# Antibody mutations against a Sphingobacteriaceae HTH domain-containing protein

Target, an HTH domain-containing protein (possibly a single domain of it): MRSKINLYESLDYLISSSSTGTRKELANKFGVSERTISRYLEMMNENGAAIRYNRLKRSFCYQKPGRFIVALEFRPSI

Starting antibody Fv: VH: QVQLVQSGAEVKKPGSSVKVSCKASGYTFTSYYINWVRQAPGQGLEWMGEIDPENGNAYYNEKFKAKATITADKSTSTAYMELSSLRSEDTAVYYCARRRSPVSTYFAYWGQGTTVTVSS VL: DIQMTQSPSSLSASVGDRVTITCRASQDIDENLNWYQQKPGKAPKLLIYYADELNSGVPSRFSGSGSGTDFTFTISSLQPEDIATYFCQQDKQPPLTFGGGTKVEIK

Folding the sequences together gives this model.
Amino acid sequence: MRSKINLYESLDYLISSSSTGTRKELANKFGVSERTISRYLEMMNENGAAIRYNRLKRSFCYQKPGRFIVALEFRPSI
Amino acid sequence: QVQLVQSGAEVKKPGSSVKVSCKASGYTFTSYYINWVRQAPGQGLEWMGEIDPENGNAYYNEKFKAKATITADKSTSTAYMELSSLRSEDTAVYYCARRRSPVSTYFAYWGQGTTVTVSS
Amino acid sequence: DIQMTQSPSSLSASVGDRVTITCRASQDIDENLNWYQQKPGKAPKLLIYYADELNSGVPSRFSGSGSGTDFTFTISSLQPEDIATYFCQQDKQPPLTFGGGTKVEIK
């Protein structure tokens, strides 16, 4: 059983350690399309991750120190 | 607002060189590659290469590697492309372009184009 | 290099007509195919990316489909302002390559 949360967490780990490889390599690693990888990266950037691709490192990298965290939360009314 | 503003039209003689500029504004210059695309009169579009303005590394279409030199100046947020040993077939409109986002590969923002005309 | 073959090279249609343009890649490019509109004297404008996703602000009469090697761009109801040349472009791998373009005119 694989969830969207697991993919975000895996991407965060790889991006934070500058070890993603190319978009194609990520797609192969996770068994998804390059389009799906791109959608995840764009969503992370829409939430402030500031990711860009660094060709020298062959990795997507955070442009500023940080971690991307996905949390599920229930907020009761009372 | 993202803008790419290019230098004006040039008329050059064969054998000379030209340097086209592309001044970026409205975003963090070093976060996005700048791409160069040419369009010869009545013809399609050809990707020439790109530069990472953060580290200054340029990457070329092999077809243009001996013709073009792509550089960037972080302090002025300006990218440049120099064309050497100009010939009549180098007559074209030259565009700079930026990707839609730092993680995308398609060009959402374009300069207005710089016409380079090579004639005797 | 990946060659992009676009057809037709030109077409004429009436306002309100459905217009279809095709693009074929010389090898499998998955969904890595973009469509641009270029009006005379202007820079290209991004319409569609990833074969079928509309760029922000692009009218819904524009659409794209396809994957692999065969791609289609459609204008569901041609408008006078759609007179332009349309280009496909692959971004699967460098060098990035464009189709030869399709000039769309009003009859």
């Amino acid at each position: 059983m694989r969830s969207k949360i697991n993919l975000y967490e895996s991407l965060d780990y790889l991006i934070s350690s500058s070890s993603t490889g190319t978009r194609k390599e990520l797609a192969n690693k996770f068994g998804v399309s390059e389009r799906t990888i791109s959608r995840y990266l764009e969503m992370m950037n829409e939430n402030g991750a500031a990711i860009r691709y660094n060709r020298l490192k062959r990795s997507f990298c955070y442009q500023k120190p940080g971690r991307f965290i996905v949390a599920l939360e229930f907020r009761p009314s009372i | 607002q993202v803008q790419l503003v290019q230098s004006g039209a040039e008329v050059k003689k064969p054998g000379s060189s030209v340097k086209v500029s592309c001044k970026a504004s409205g975003y963090t210059f070093t976060s996005y590659y700048i791409n160069w695309v040419r369009q010869a009169p009545g013809q399609g579009l050809e990707w020439m290469g790109e530069i990472d303005p953060e580290n200054g590394n340029a990457y070329y279409n092999e077809k243009f590697k001996a013709k073009a030199t792509i550089t960037a100046d972080k302090s002025t947020s300006t990218a440049y492309m120099e064309l050497s040993s100009l010939r009549s077939e180098d007559t074209a409109v030259y565009y700079c372009a930026r990707r839609r986002s730092p993680v995308s590969t398609y060009f959402a923002y374009w300069g207005q184009g710089t016409t380079v005309t090579v004639s005797s | 290099d990946i060659q992009m073959t676009q057809s037709p090279s030109s077409l004429s249609a009436s306002v309100g007509d459905r217009v279809t343009i095709t693009c074929r890649a010389s090898q499998d490019i998955d969904e890595n195919l973009n469509w641009y509109q270029q009006k005379p004297g202007k820079a290209p404008k991004l319409l569609i990316y990833y074969a079928d996703e509309l760029n922000s602000g692009v009218p819904s009469r524009f659409s794209g489909s396809g994957s692999g090697t065969d791609f289609t761009f459609t204008i569901s109801s041609l408008q006078p302002e759609d007179i332009a040349t349309y280009f496909c472009q692959q971004d699967k791998q460098p060098p990035l390559t464009f189709g030869g373009g399709t000039k769309v005119e009003i009859k």

The site spanned a helical region of the target, including Arg23, Lys24, Glu34, Arg35, Ser38, Arg39, Leu41 and Glu42, and a stretch of strands and loops from Ile51 to Gln63. It was rich in basic side chains. In the starting design, the light chain faced the helices, while the heavy chain covered the strands and loops and reached the helices through CDR-H3.

Residues are numbered sequentially along each chain, not by an antibody scheme. All structures and outcomes here came from a structural model, so they are plausible predictions that no experiment has checked.

## Heavy-chain Asn57Ile

Predicted affinity rose with heavy-chain Asn57Ile in CDR-H2. The asparagine had only grazed target Leu56, whereas isoleucine rested against it, probably giving that loop leucine a more suitable, nonpolar partner. This design became the current lead.

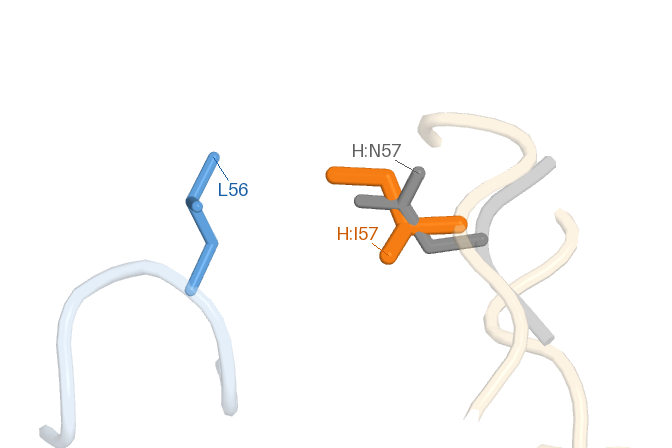
Heavy-chain Asn57Ile beside target Leu56, with the old side chain gray, the new one orange and the target blue. Only one of the repeated predictions is pictured each time, with dashes for its possible hydrogen bonds; the text goes by what most predictions agree on, which may be fewer bonds.

## Light-chain Lys92Glu

Light-chain Lys92Glu in CDR-L3 left predicted binding about the same. Lysine had formed a salt bridge with target Glu34 while lying near target Lys24. Glutamate bridged to Lys24 and lay near Glu34, apparently trading one mix of attraction and repulsion for another. The current lead was kept.

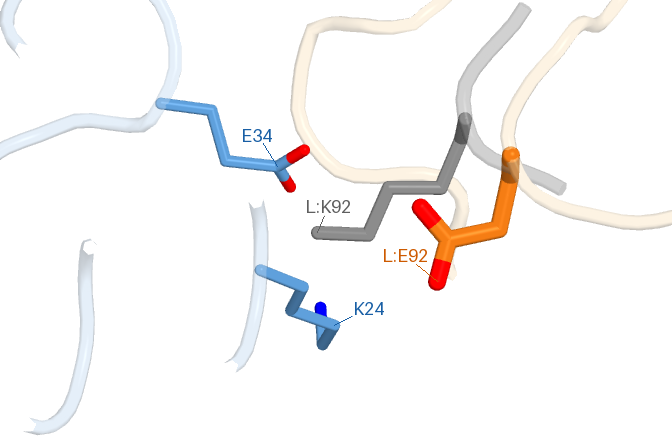
Light-chain Lys92Glu with target Lys24 and Glu34.

## Heavy-chain Phe107Leu with light-chain Lys92Glu and Leu96Lys

Combining heavy-chain Phe107Leu with light-chain Lys92Glu and Leu96Lys was predicted to boost binding. Glu92 swapped charge partners as before, and the other mutated positions, in CDR-H3 and CDR-L3, had no lasting target contact before or after. Elsewhere, heavy-chain Pro102 gained a backbone-to-backbone hydrogen bond with target Tyr53, and light-chain Asp30 gained a salt bridge with target Lys24.

The loops may have settled differently, but no single mutation could be credited. All three were carried forward in the current lead.

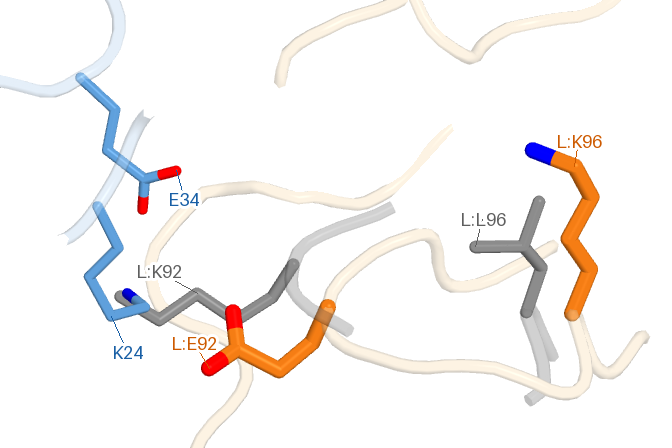
Light-chain Lys92Glu and Leu96Lys with target Lys24 and Glu34.

## Light-chain Pro94Glu

With light-chain Pro94Glu in CDR-L3, the antibody was more likely to bind, by the model. Proline had scarcely reached target Arg55, but glutamate formed a salt bridge with it. Heavy-chain Glu50 already paired with this arginine, whose broad guanidinium group can serve several partners, so holding it from both chains plausibly explained the gain. The mutation joined the current lead.

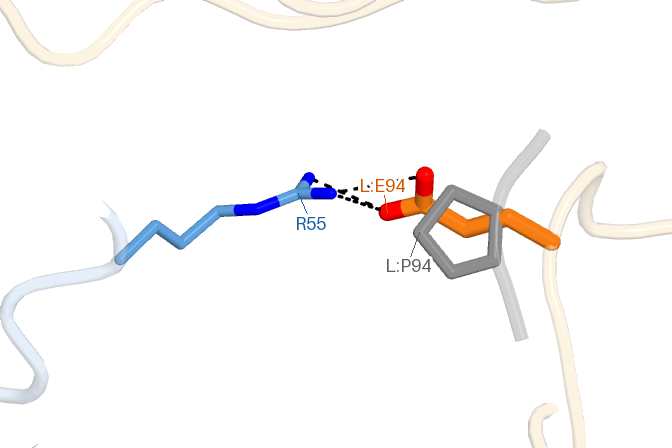
Light-chain Pro94Glu with target Arg55.

## Heavy-chain Asn55Lys and Pro102Leu with light-chain Asp52Glu

Predicted affinity fell with heavy-chain Asn55Lys and Pro102Leu plus light-chain Asp52Glu. In CDR-H3, Leu102 lay against target Ala50 and Arg52 but lacked proline's backbone hydrogen bond to target Tyr53. Light-chain Glu52 kept the salt bridge to target Arg35, while its neighbor Glu53 lost the one to target Arg39. Heavy-chain position 55 stayed at the fringe. Either lost bond could have mattered, and the design was dropped.

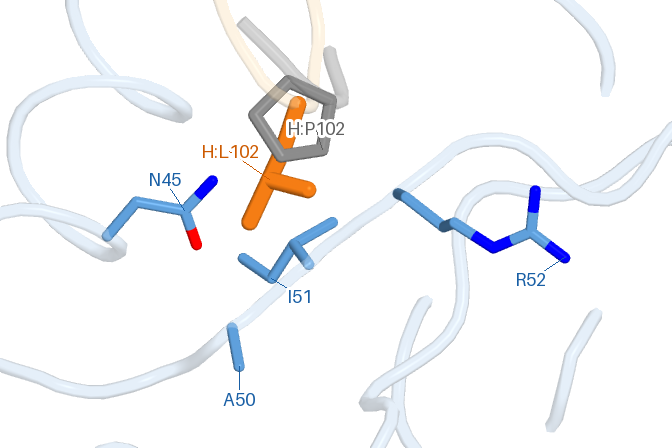
Heavy-chain Pro102Leu with target Asn45, Ala50, Ile51 and Arg52.

## Heavy-chain Tyr33Trp, Glu50Arg and Ser104Phe

Heavy-chain Tyr33Trp, Glu50Arg and Ser104Phe made a design far less likely to bind than the current lead, by the model. It could not be placed reliably on the target, leaving only the old contacts as clues. Tyr33 had hydrogen-bonded to the backbone of target Tyr53 and Arg55, Glu50 had paired with Arg55, and Ser104 had brushed target Arg23 and Glu42. Positive charge facing Arg55 was a likely liability, and the larger rings may have crowded the interface. None of the mutations was kept.

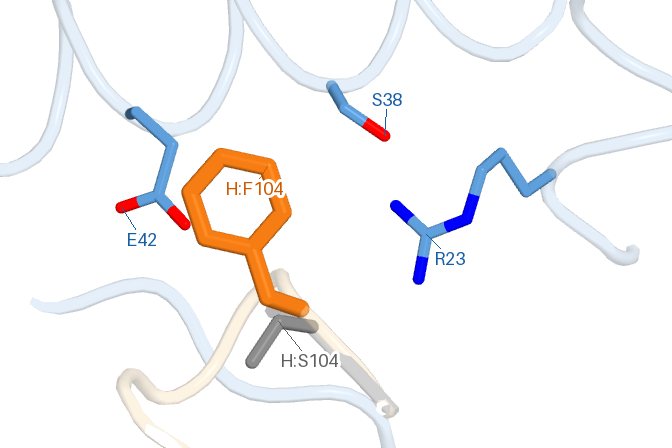
Heavy-chain Ser104Phe, overlaid on the earlier design's pose, with target Arg23, Ser38 and Glu42.

## Light-chain Glu92Asp

Predicted affinity held steady with light-chain Glu92Asp. The shorter acid still paired with target Lys24 and still sat near target Glu34, suggesting that length mattered little here. Heavy-chain Glu54 also settled against target Arg52. The current lead retained Glu92.

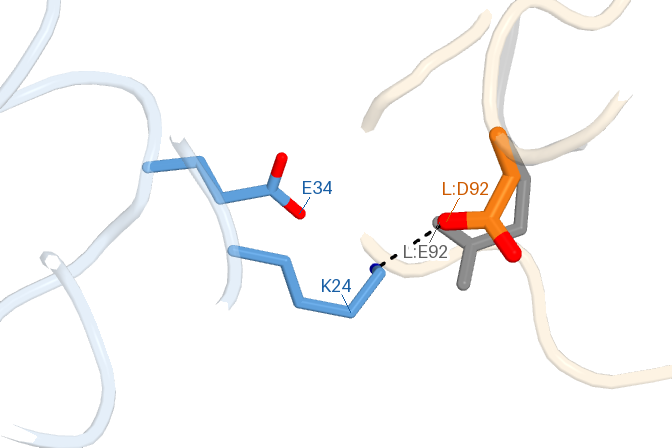
Light-chain Glu92Asp with target Lys24 and Glu34.

## Heavy-chain Glu54Tyr

Heavy-chain Glu54Tyr in CDR-H2 was about as likely to bind as the current lead, by the model. The salt bridge to target Arg52 gave way to a ring lying against that arginine, which may have offset the lost charge pairing. It was not adopted.

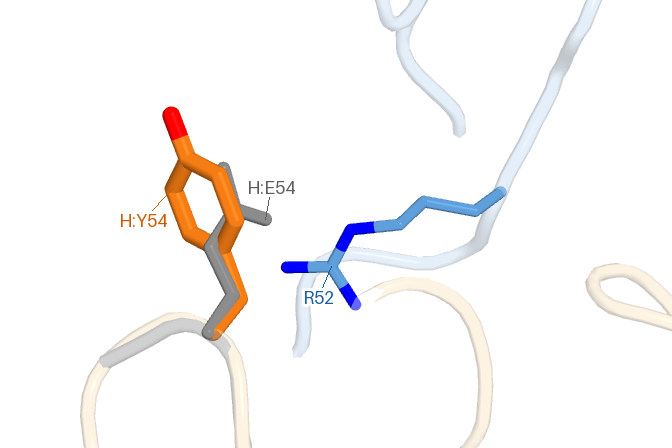
Heavy-chain Glu54Tyr with target Arg52.

## Heavy-chain Glu54Gln

Heavy-chain Glu54Gln made no clear difference to predicted binding. Glutamine replaced the salt bridge with hydrogen bonds to target Arg52 and Gln63, and rested against Arg52. A charge seemed dispensable here, perhaps because heavy-chain Asp52 also paired with that arginine. Glu54 stayed in the current lead.

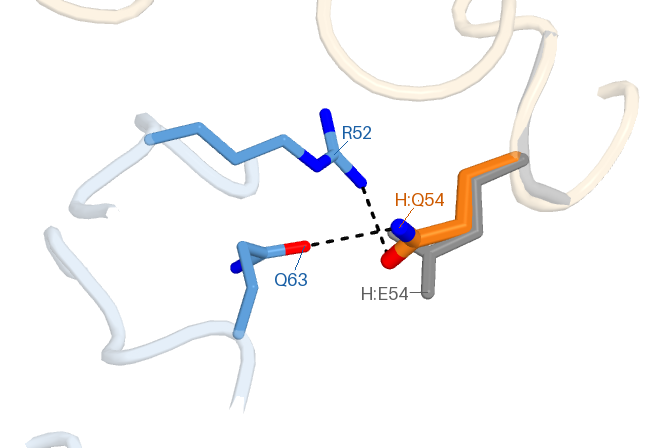
Heavy-chain Glu54Gln with target Arg52 and Gln63.

## Heavy-chain Ser31Thr and Tyr59Ser with light-chain Tyr50Phe

Together, heavy-chain Ser31Thr and Tyr59Ser and light-chain Tyr50Phe were predicted to diminish binding. Thr31 kept the hydrogen bond to target Gln63 and added a backbone one to target Arg52, while Phe50 lost the hydrogen bond to target Ser38. Ser59 still touched target Arg55, but heavy-chain Tyr33 no longer lay against that arginine, and heavy-chain Arg99 brought positive charge near it. A poorer setting for Arg55 was a plausible cause, and the design was set aside.

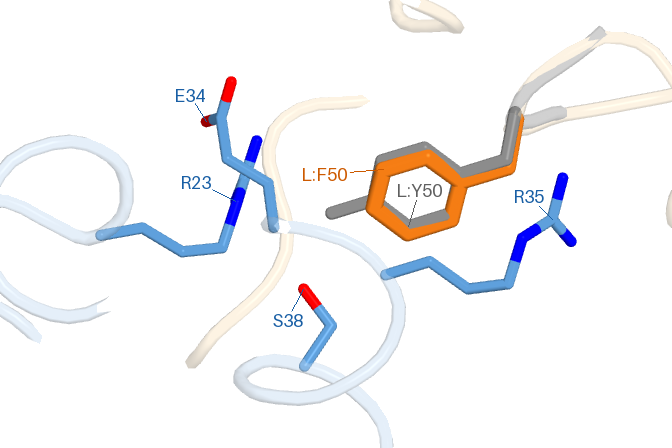
Light-chain Tyr50Phe with target Arg23, Glu34, Arg35 and Ser38.

## Heavy-chain Ile57Trp

Predicted affinity was essentially unchanged by heavy-chain Ile57Trp. Tryptophan met target Leu56 as isoleucine had, suggesting that nonpolar contact was useful but extra bulk added nothing. The current lead kept Ile57.

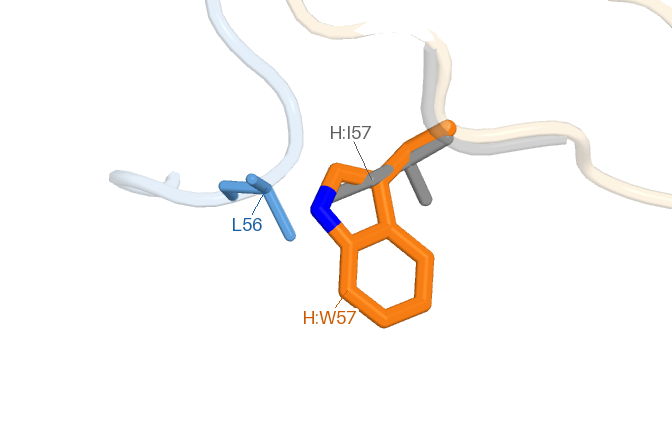
Heavy-chain Ile57Trp with target Leu56.

## Heavy-chain Ser31Trp

Heavy-chain Ser31Trp in CDR-H1 was predicted neither to boost nor to diminish binding. Serine's hydrogen bond to target Gln63 was exchanged for broader contact with target Ala50, Gln63 and Lys64, apparently an even trade. Ser31 was retained.

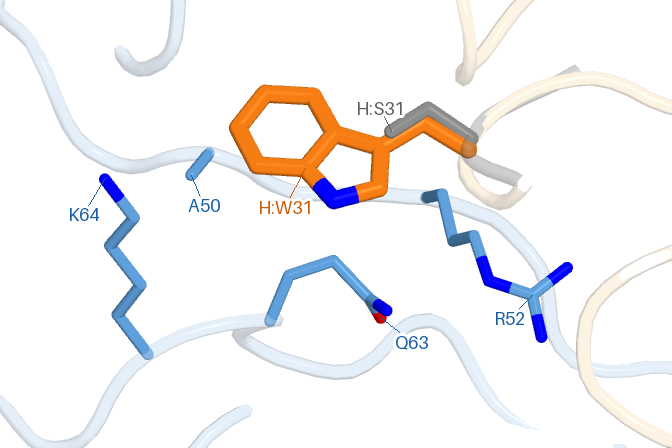
Heavy-chain Ser31Trp with target Ala50, Arg52, Gln63 and Lys64.

## Heavy-chain Tyr33His, Pro102Leu and Ser104Arg

With heavy-chain Tyr33His, Pro102Leu and Ser104Arg, predicted affinity fell sharply. His33 lost tyrosine's hydrogen bonds to the backbone of target Tyr53 and Arg55, Leu102 again lacked the bond to Tyr53, and Arg104 only skimmed target Ser38, Arg39 and Glu42. Heavy-chain Val103 also left target Ile51 and Phe60 and met Ser38, while heavy-chain Ser31 lost its bond to target Gln63.

New backbone hydrogen bonds from heavy-chain Thr30 and Ser31 to target Arg52 apparently could not make up for the looser hold on the strands. The current lead stood.

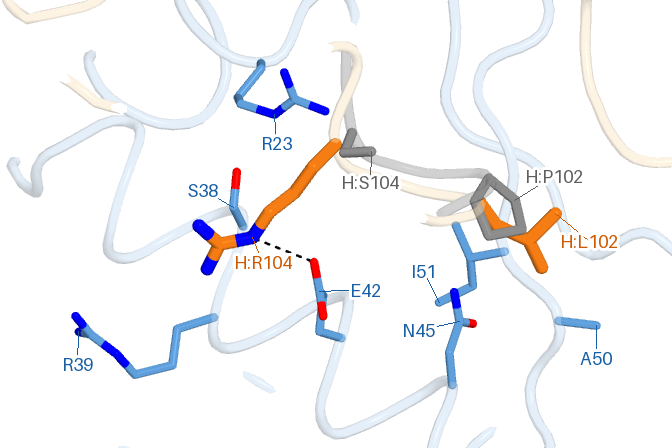
Heavy-chain Pro102Leu and Ser104Arg with target Arg23, Ser38, Arg39, Glu42, Asn45, Ala50 and Ile51.

## Light-chain Tyr50Phe

On its own, light-chain Tyr50Phe in CDR-L2 left predicted affinity about level and was not adopted. The hydrogen bond to target Ser38 disappeared, but the ring stayed against target Arg35 and Ser38 and also met Glu34. The hydroxyl thus seemed optional, so the earlier decline with heavy-chain Ser31Thr and Tyr59Ser probably came from those mutations or from the combination.

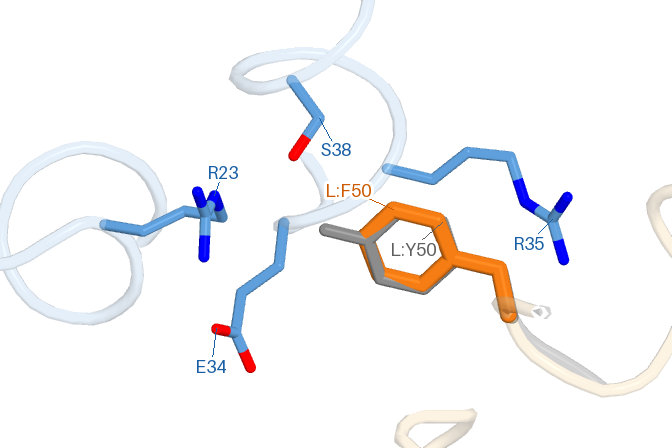
Light-chain Tyr50Phe with target Arg23, Glu34, Arg35 and Ser38.

## Heavy-chain Asp52Tyr, Glu54Trp and Tyr59Arg

Heavy-chain Asp52Tyr, Glu54Trp and Tyr59Arg, all in CDR-H2, were predicted to diminish binding greatly. No dependable binding arrangement emerged. The mutations removed the acids that had paired with target Arg52 and put a positive charge where tyrosine had lain against target Arg55. Poor charge matching was a reasonable suspect, though bulk may have contributed. The design was discarded.

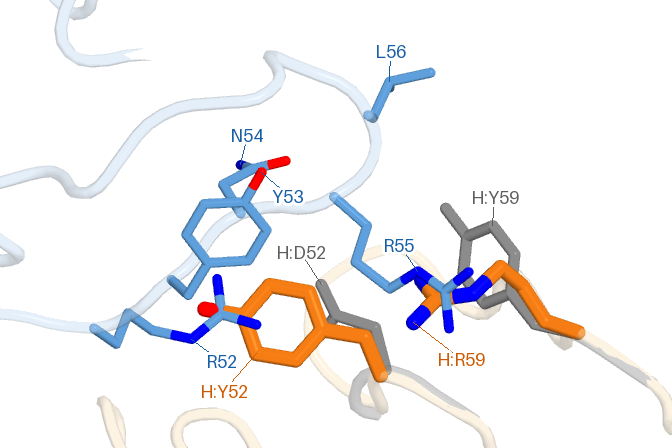
Heavy-chain Tyr59Arg and Asp52Tyr, overlaid on the earlier design's pose, with target Arg52, Tyr53, Asn54, Arg55 and Leu56.

## Heavy-chain Asp52Leu, Ser104Asp and Thr105Tyr

The design carrying heavy-chain Asp52Leu, Ser104Asp and Thr105Tyr was much less likely to bind, by the model. Leu52 touched target Arg52 without a salt bridge, and Asp104 put negative charge near target Glu42. Hydrogen bonds vanished between heavy-chain Tyr33, Ser101 and Val103 and target Tyr53, Glu42 and Arg23, respectively.

Tyr105 now leaned on target Arg23, which gained hydrogen bonds from heavy-chain Tyr106 and light-chain Asn32, and heavy-chain Arg100 paired with target Glu42. This looked like a rearranged CDR-H3 whose new contacts did not repay the losses. The current lead was unchanged.

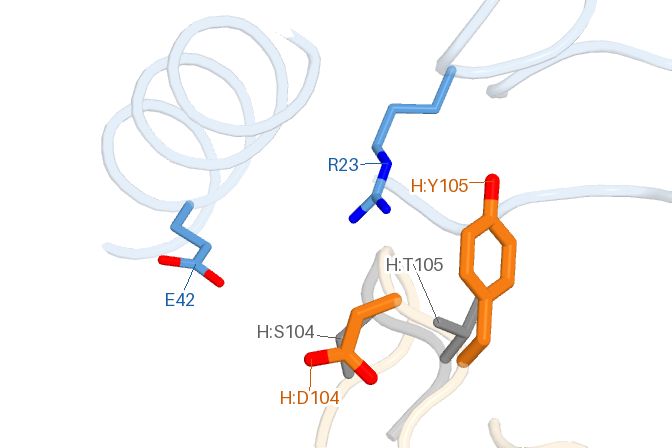
Heavy-chain Ser104Asp and Thr105Tyr with target Arg23 and Glu42.

## Heavy-chain Ser104Arg with light-chain Tyr50Phe and Asp52Glu

When heavy-chain Ser104Arg accompanied light-chain Tyr50Phe and Asp52Glu, predicted affinity fell steeply. Arg104 gained a salt bridge with target Glu42 and pressed against target Ser38, while Phe50 lost contact with Ser38 and its backbone hydrogen bond to target Arg35. Glu52 still paired with Arg35, but light-chain Glu53 lost target Arg39, as in the other design containing Asp52Glu. Since Tyr50Phe alone was tolerated, the bulky arginine, the longer acid or the combination probably disturbed the fit along the helix. These mutations were not kept.

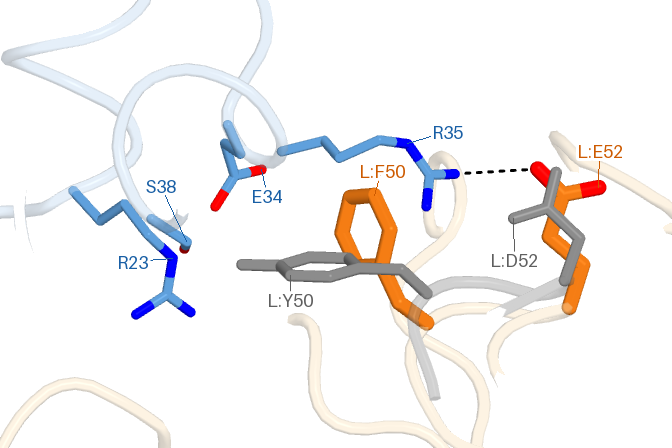
Light-chain Tyr50Phe and Asp52Glu with target Arg23, Glu34, Arg35 and Ser38.

## The final design and what the target wants

The best design carried heavy-chain Asn57Ile and Phe107Leu with light-chain Lys92Glu, Pro94Glu and Leu96Lys. By the model, it was far more likely to bind than the start, and its interface was predicted with confidence.

Final sequence: VH: QVQLVQSGAEVKKPGSSVKVSCKASGYTFTSYYINWVRQAPGQGLEWMGEIDPENGIAYYNEKFKAKATITADKSTSTAYMELSSLRSEDTAVYYCARRRSPVSTYLAYWGQGTTVTVSS VL: DIQMTQSPSSLSASVGDRVTITCRASQDIDENLNWYQQKPGKAPKLLIYYADELNSGVPSRFSGSGSGTDFTFTISSLQPEDIATYFCQQDEQEPKTFGGGTKVEIK

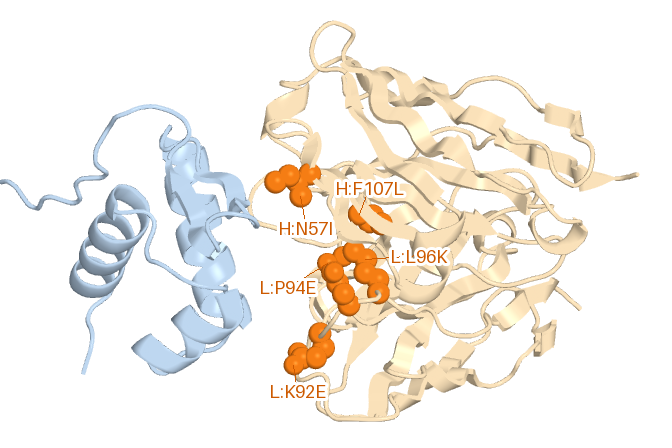
The whole final complex, with the target pale blue, the antibody pale orange and side chains that differ from the start as orange spheres.

The predictions favored acids facing the target's basic residues: heavy-chain Glu50 and light-chain Glu94 at Arg55, heavy-chain Asp52 at Arg52, light-chain Glu31, Asp52 and Glu53 around Arg35 and Arg39, and light-chain Asp30 with either acid at position 92 near Lys24. They also favored keeping heavy-chain Tyr33 and Pro102 bonded to the target backbone, heavy-chain Val103 against target Leu41, Ile51 and Phe60, and heavy-chain Tyr59 beside target Arg55. Target Leu56 suited a nonpolar side chain at heavy-chain position 57. Heavy-chain positions 31 and 54 tolerated variety, and light-chain position 50 accepted tyrosine or phenylalanine.

The predictions argued against positive charge near target Arg55, stripping the acids from around target Arg52, lengthening light-chain Asp52, and putting a bulky or charged residue in place of heavy-chain Ser104. Each of these cautions came from designs with several mutations, so the cost of any one change remained uncertain.